# A minibinder against a TerB family tellurite resistance protein

## The starting design

The starting design is an 86-residue helical minibinder that lies along a largely helical face of a TerB family tellurite resistance protein from Flavobacteriaceae. The target sequence may represent one domain of that protein. All structures and binding effects described here are computed, and none has been measured.

Target: MDKIGLFSKELSNLYAIAKQVNHYFNGSDISFLSDKDQAILVDYVKFSCANEEQVSRSLRNLEINPGNTTDSIVQEMTENLQEISNQSGLNEEIKAMGYMMSLNRLISYHAANIHILDYYSHEL

Starting binder: MSKMTRKEVRQQAKKEALEEYLELKARKPEIKEEAKENGPSFEALVEAVLKASKNGRGMSKDLAAPIAELLIQDDDDDSFIDYLKE

This is the structural model for those sequences.
């Protein structure tokens, strides 16, 4: 595999990250979160929607077919968020706190994937 | 106090993004001109988008970067608008 092949694979993976994030926010109750934390979620989803389109355009312009690429790390992170939201018997403040800690890890992972590709694109 | 499901969060995000993007797209010449005054860099364009987006809730710097990229690419490409309307 060469540098272009690695870039194509990682760009396809970033597309998968954004798509999986956007799909995850298509159901279930987050009413345990404060209005402030819900606003953080809305802002993240706005970012992820814009990023999905940005990456989709990049893939199209480069004639890269992302195929059925999925990101297993995002899958596990979103499953963990779902598990937290479904927990019973937790104090709601503690539940919201744990949820937001895990959400920030997902946001950071998403952002790191963007930064790596941005840096690498300058070397091509 | 209004509470949202994950589905409502995504729908609200798409609605807000569509309104904000259409407003910025209509002002694209002004945003590009302001960015030129601060230097010909992507960072200057991102700051110009941030400045232009300060209606209501405002826009984070993280959101402004992909929006700036979408704005400068192709005026005829309505795919982001179509995506947000889904």
């Amino acid at each position: 595999m060469d540098k272009i092949g690695l870039f194509s694979k990682e760009l396809s993976n970033l597309y998968a990250i954004a798509k999986q994030v956007n799909h995850y926010f298509n159901g279930s109750d987050i009413s345990f979160l404060s209005d402030k934390d819900q606003a953080i979620l809305v802002d993240y989803v706005k970012f992820s929607c814009a990023n999905e389109e940005q990456v989709s355009r990049s893939l199209r312009n480069l004639e890269i077919n992302p195929g059925n690429t999925t990101d297993s790390i995002v899958q596990e992170m979103t499953e963990n968020l779902q598990e937290i939201s479904n927990q019973s018997g937790l104090n709601e403040e503690i539940k919201a706190m744990g949820y937001m800690m895990s959400l920030n890890r997902l946001i950071s992972y998403h952002a790191a994937n963007i930064h790596i590709l941005d840096y690498y694109s300058h070397e091509l | 106090m209004s509470k949202m499901t994950r589905k409502e969060v995504r729908q609200q995000a798409k609605k807000e993004a569509l309104e904000e993007y259409l407003e910025l797209k209509a002002r694209k010449p002004e945003i590009k001109e302001e960015a030129k005054e601060n230097g010909p860099s992507f960072e200057a364009l991102v700051e110009a988008v941030l400045k232009a987006s300060k209606n209501g809730r405002g826009m984070s710097k993280d959101l402004a970067a992909p929006i700036a990229e979408l704005l400068i690419q192709d005026d005829d490409d309505d795919s982001f608008i179509d995506y947000l309307k889904e």

Binder helix 1 runs along the target from its Y24–I30 segment to K46. Binder R6 hydrogen bonds to target Y24, S28 and Q82, while binder V9 rests against target I30, L41 and V42. Binder E16 and E20 form salt bridges with target K46, and the binder's loop residue R57 pairs with target D43. Helices 3 and 4 of the binder cover the adjoining stretch, from target F47 to the target's own R57.

All mutations are in the binder, and each mutant is built on the running best and compared with it.

## P66V

P66V is predicted to improve binding. The proline in helix 3 touches target F47 and A50, and valine keeps these contacts while also reaching Q54. Valine plausibly suits this mostly nonpolar patch, and it restores a backbone NH that proline lacks. The mutation is carried forward.

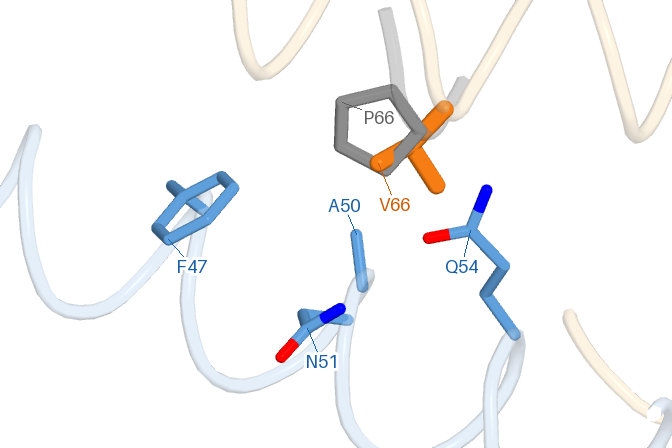
P66V beside target F47, A50, N51 and Q54, with the old side chain gray, the new one orange and target residues blue. Throughout, dashed lines are the polar contacts of just the one model drawn; a bond that most other predictions lack is treated as absent in the text.

## A17L

With A17L, computed binding goes up sharply. Alanine in helix 1 only grazes target K46, whereas leucine packs against K46, C49 and A50. The larger nonpolar side chain probably fills space that alanine leaves empty, next to the patch occupied by binder V66. P66V/A17L becomes the running best.

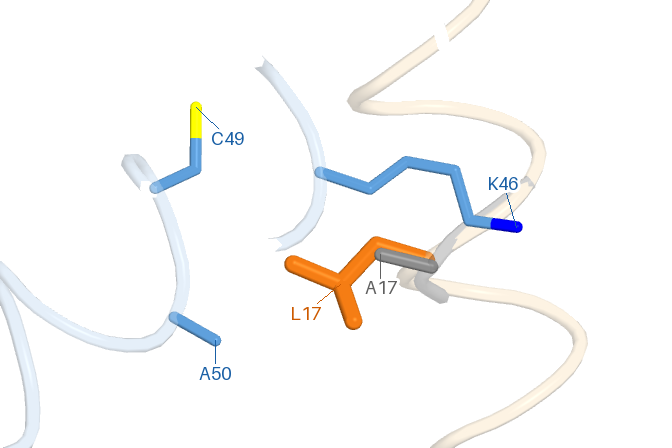
A17L with target K46, C49 and A50.

## E16K

E16K is predicted to be strongly deleterious. Glutamate in helix 1 forms a salt bridge with target K46, although it also lies near the like-charged D43. Lysine still touches K46 but replaces the ion pair with neighboring positive charges, which likely outweighs any relief near D43. Binder R6 also loses contacts with target Y24 and F25. E16 is retained.

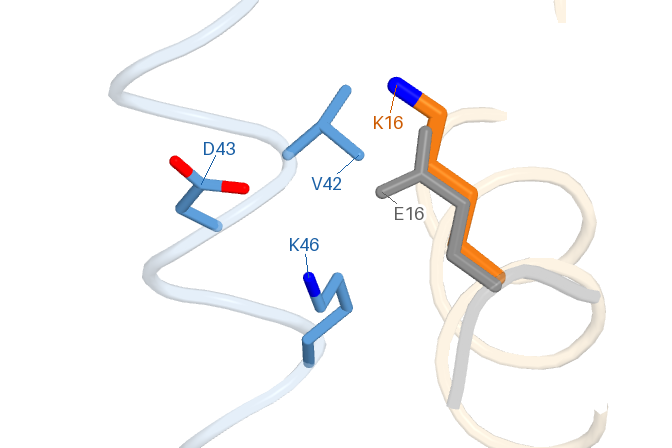
E16K with target V42, D43 and K46.

## R10K/E20R/V66E

Computed binding falls steeply for R10K/E20R/V66E. In the running best, helix 1 places R10 against target F25 and E20 in a salt bridge with target K46, while V66 covers target F47, A50 and Q54. The mutant has no reliably modelled pose, so its contacts cannot be described. Reversing the charge beside K46 and placing a carboxylate on a nonpolar patch are both plausible liabilities, but the effects cannot be separated. None of these mutations is kept.

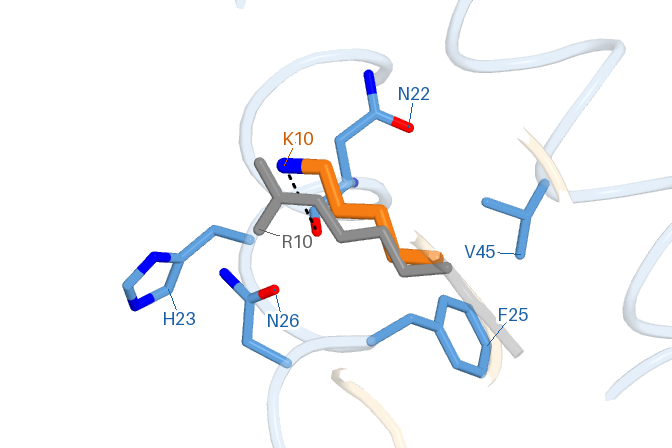
The R10K mutation with target N22, H23, F25, N26 and V45.

## R57M/Q73Y/D75N

R57M/Q73Y/D75N is predicted to impair binding severely. Binder R57 touches target A39 and pairs with D43, whereas methionine makes no lasting contact. At the end of helix 3, Q73 packs against target R57, and the tyrosine replacing it forms a backbone-mediated hydrogen bond with that residue. Loop position 75 remains marginal as either aspartate or asparagine. Losing the D43 salt bridge may contribute, though this mutant does not isolate it. The running best stands.

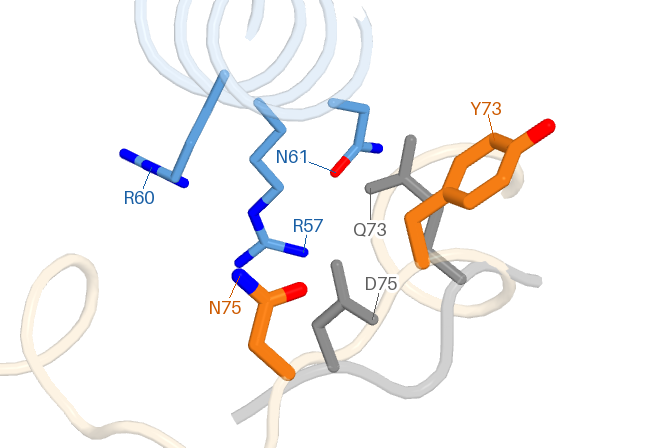
Q73Y and D75N with target R57, R60 and N61.

## T5S

For T5S, computed binding goes down. Both threonine and serine, in the loop just before helix 1, merely brush the target loop around S28 and I30. A backbone hydrogen bond between binder K7 and target G27 disappears, but the side-chain contacts offer no clear explanation. T5 stays.

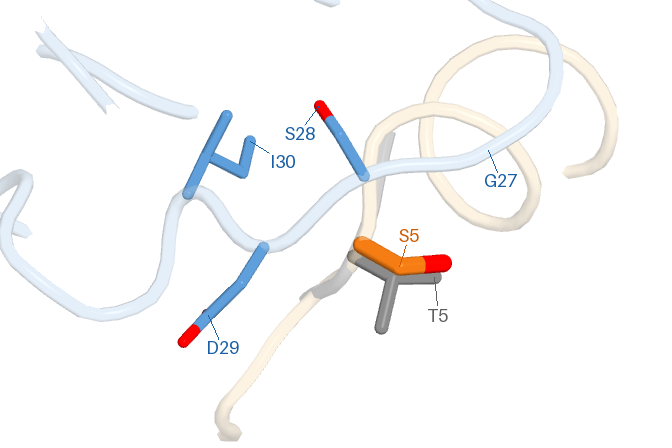
T5S with target G27, S28, D29 and I30.

## K14R

K14R is predicted to be deleterious. Lysine in helix 1 has only a glancing contact with target C49, and arginine has the same charge and comes no closer to a useful partner. The local contacts do not account for the decline, and the mutation is dropped.

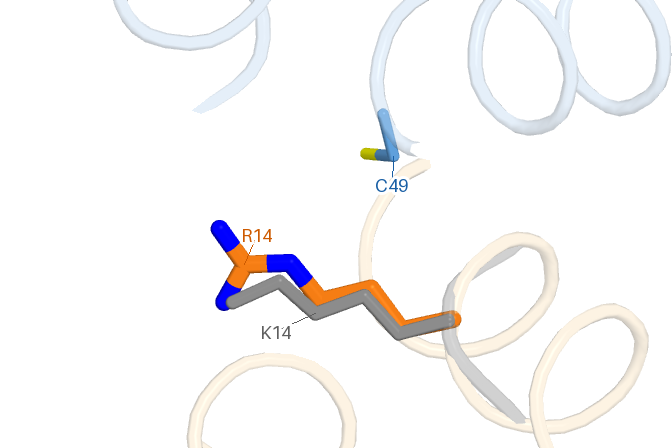
K14R with target C49.

## L70W

L70W lowers computed binding. Leucine in helix 3 lies against target E53, Q54 and R57, and tryptophan meets the same residues. Contacts shift elsewhere, with binder L17 losing target C49 and binder R10 losing target F25. The bulky ring may disturb how the binder sits without finding a new partner on this polar surface. Leucine is retained.

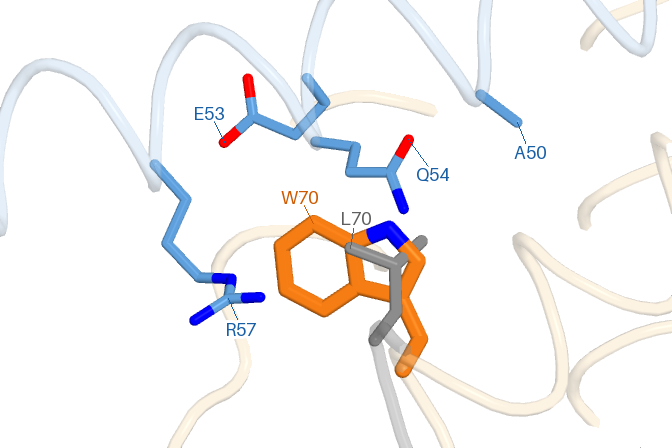
L70W with target A50, E53, Q54 and R57.

## N55F

A large drop in computed binding follows N55F. The loop asparagine scarcely reaches target K46, and phenylalanine has no consistent contact with the target. Binder M59 gains a contact with target F47, while binder A13 and L17 lose V42 and C49, respectively. The effect is probably indirect, perhaps through the shape of the loop, since asparagine adopts backbone conformations that phenylalanine disfavors. The mutant is set aside.

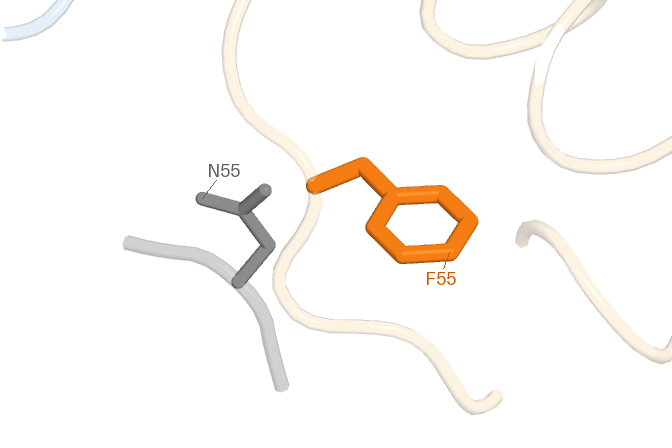
N55F, with the old binder superimposed on the new pose and no target residue near enough to draw.

## R57K

R57K is predicted to impair binding. Lysine preserves the positive charge of this binder loop residue, yet it holds neither the salt bridge with target D43 nor the contact with A39. Arginine's longer reach and broad guanidinium group appear to matter. This fits R57M/Q73Y/D75N, which loses the same salt bridge. Arginine remains in place.

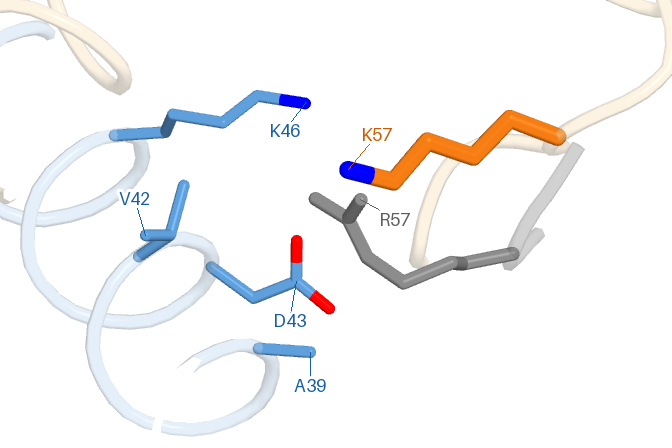
Binder R57K with target A39, V42, D43 and K46.

## M4T/R6I/V9F

M4T/R6I/V9F is predicted to be highly deleterious. Threonine gives up the packing and backbone hydrogen bond that binder M4 makes with target Q38. Isoleucine loses the hydrogen bonds of binder R6 and only skims target G27 and S28. Phenylalanine keeps the contacts of binder V9 with target I30, L41 and V42 and adds V45. Its bulk might push the start of helix 1 away, but no individual mutation can be blamed. The set is not carried forward.

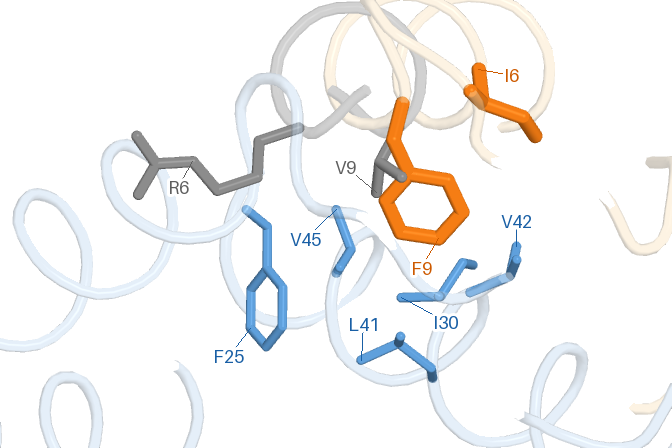
R6I and V9F with target F25, I30, L41, V42 and V45, with the old binder superimposed on the new pose.

## V66N

Computed binding goes down with V66N. Asparagine hydrogen bonds to the backbone of target F47 and touches A50 and N51, but loses valine's packing against F47 and Q54. The new hydrogen bond apparently does not repay the lost nonpolar contact. This agrees with the predicted gain from P66V, and valine is kept.

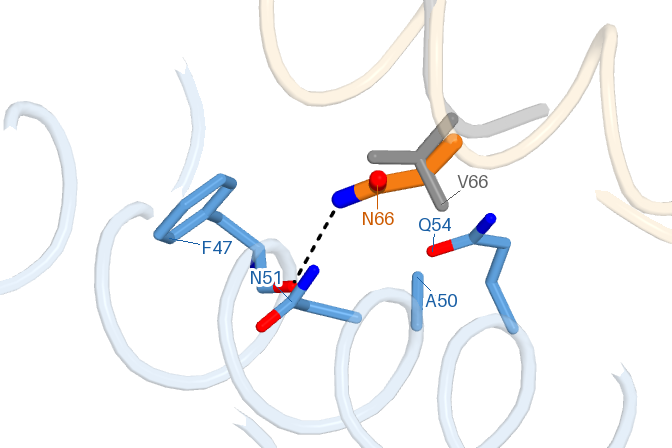
V66N with target F47, A50, N51 and Q54.

## L70M

L70M is predicted to be neutral. Of leucine's partners, target E53, Q54 and R57, methionine keeps only Q54. Taken with L70W, this suggests that the position tolerates a flexible side chain of similar size better than a large ring. The running best is unchanged.

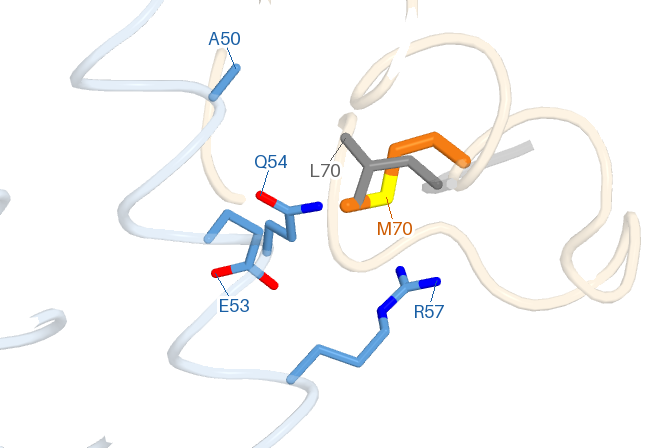
L70M with target A50, E53, Q54 and R57.

## R6L

R6L leaves computed binding about the same. Leucine cannot make arginine's side-chain hydrogen bonds to target Y24, S28 and Q82. It does preserve packing against Y24, F25, S28 and I30, along with the backbone hydrogen bond to S28. Arginine's polar network may therefore contribute less than its extent suggests. With no predicted gain, R6 stays.

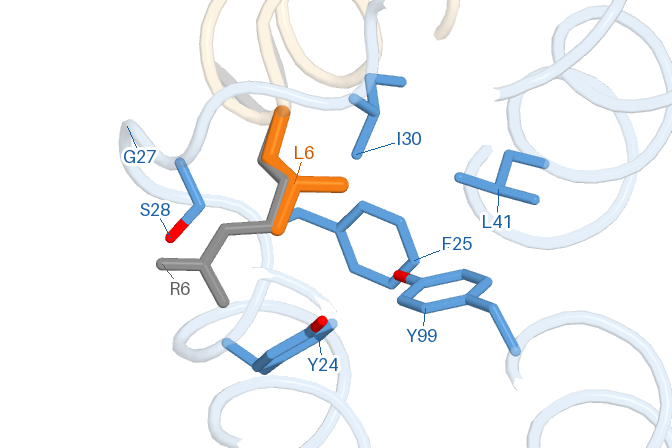
R6L with target Y24, F25, G27, S28, I30, L41 and Y99.

## R6K

R6K is also predicted to be neutral. Lysine loses the packing as well as the hydrogen bonds, leaving only a faint contact with target D29. The contacts do not explain this tolerance, and retained packing cannot be the whole reason that leucine is accepted. Both results caution against blaming position 6 alone for the decline of M4T/R6I/V9F. Lysine is not adopted.

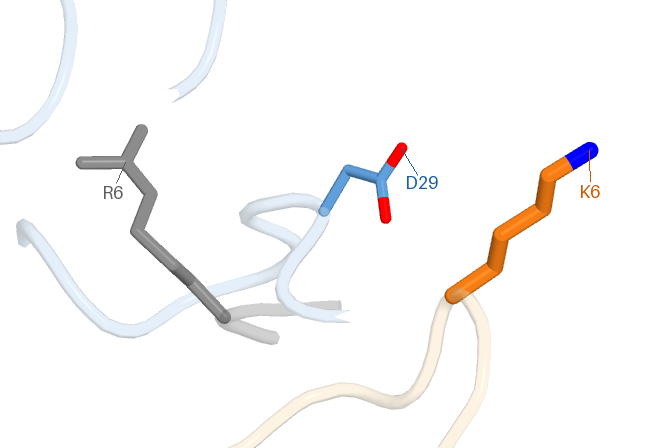
R6K with target D29, with the old binder superimposed on the new pose.

## F80Y

With F80Y, computed binding goes down substantially. Both rings, in helix 4, pack against target E53, and the added hydroxyl gains no hydrogen bond to the target. Binder A13 and L17 lose contacts with target V42 and K46, respectively. The hydroxyl may be poorly accommodated between the helices, but the contacts do not explain so large an effect. F80 is retained.

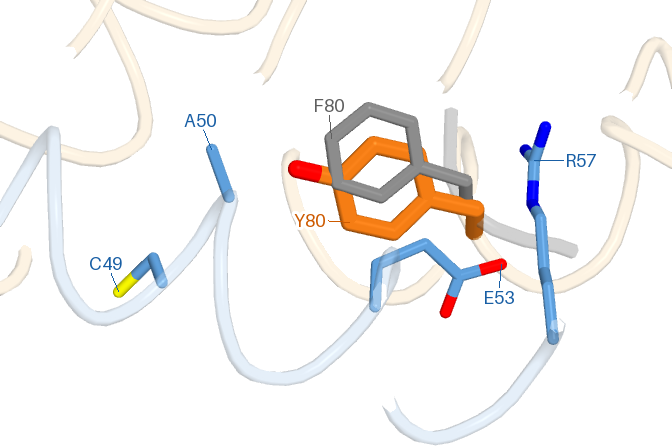
F80Y with target C49, A50, E53 and R57.

## M4L/R10K/E69M

M4L/R10K/E69M is predicted to be beneficial. Leucine preserves methionine's packing and backbone hydrogen bond with target Q38. At position 69 in helix 3, methionine touches target Q54 as glutamate does, without the charge. The most visible change is at position 10, where arginine packs only against target F25. Lysine packs against N22, F25 and V45 and hydrogen bonds to N26 and the backbone of N22.

These contacts make R10K an attractive explanation, but the predicted gain belongs to the combination. Its presence here also suggests that it was not the main problem in R10K/E20R/V66E. This mutant becomes the running best.

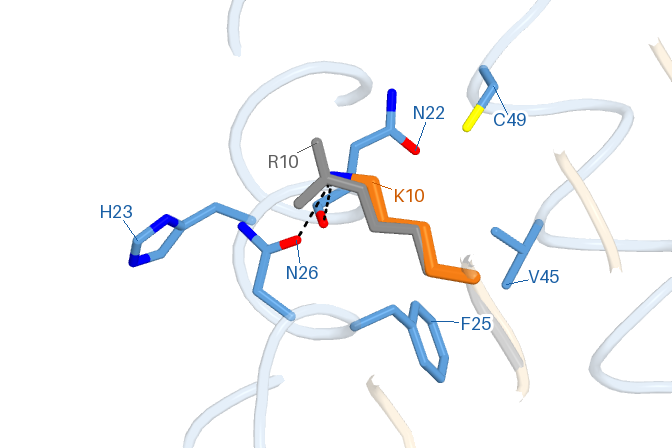
The R10K mutation with target N22, H23, F25, N26, V45 and C49.

## E47Q

E47Q has no appreciable effect on computed binding. Neither glutamate nor glutamine at this helix 2 position makes a persistent contact with the target, so the charge is probably unimportant to the interface. The mutation is not carried forward.

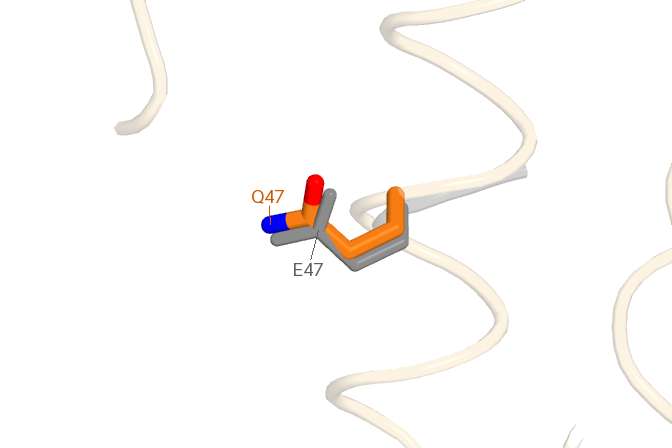
E47Q, with no target residue near enough to draw.

## The final design

The best design overall carries M4L/R10K/A17L/P66V/E69M. It is predicted to bind much better than the starting design, and its interface is modelled with confidence.

Final binder: MSKLTRKEVKQQAKKELLEEYLELKARKPEIKEEAKENGPSFEALVEAVLKASKNGRGMSKDLAAVIAMLLIQDDDDDSFIDYLKE

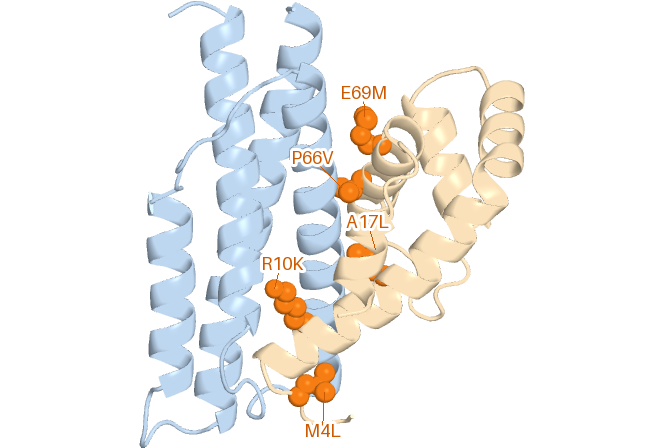
The final complex, with the target pale blue, the binder pale orange and side chains that differ from the start shown as orange spheres.

## What this target wants from a binder

The predictions favor medium-sized nonpolar side chains over target F47, C49 and A50. Leucine at binder position 17 and valine at 66 each improve computed binding on their own, while a polar asparagine at 66 lowers it.

They also favor matching the charges beside this patch. Target K46 is paired by binder E16 and E20, with the direct evidence coming from position 16. Target D43 is paired by binder R57, where lysine is an inadequate substitute. Toward the edges, binder L4, K10 and M69 are favored as a set, and V9 supplies nonpolar contact with target I30, L41 and V42. Position 6 accepts arginine, leucine or lysine, despite very different contacts.

The predictions disfavor a positive charge at binder position 16, tryptophan at 70, tyrosine at 80 and phenylalanine at loop position 55. Even the conservative T5S and K14R lower computed binding, so a residue with little target contact should not be assumed free to change.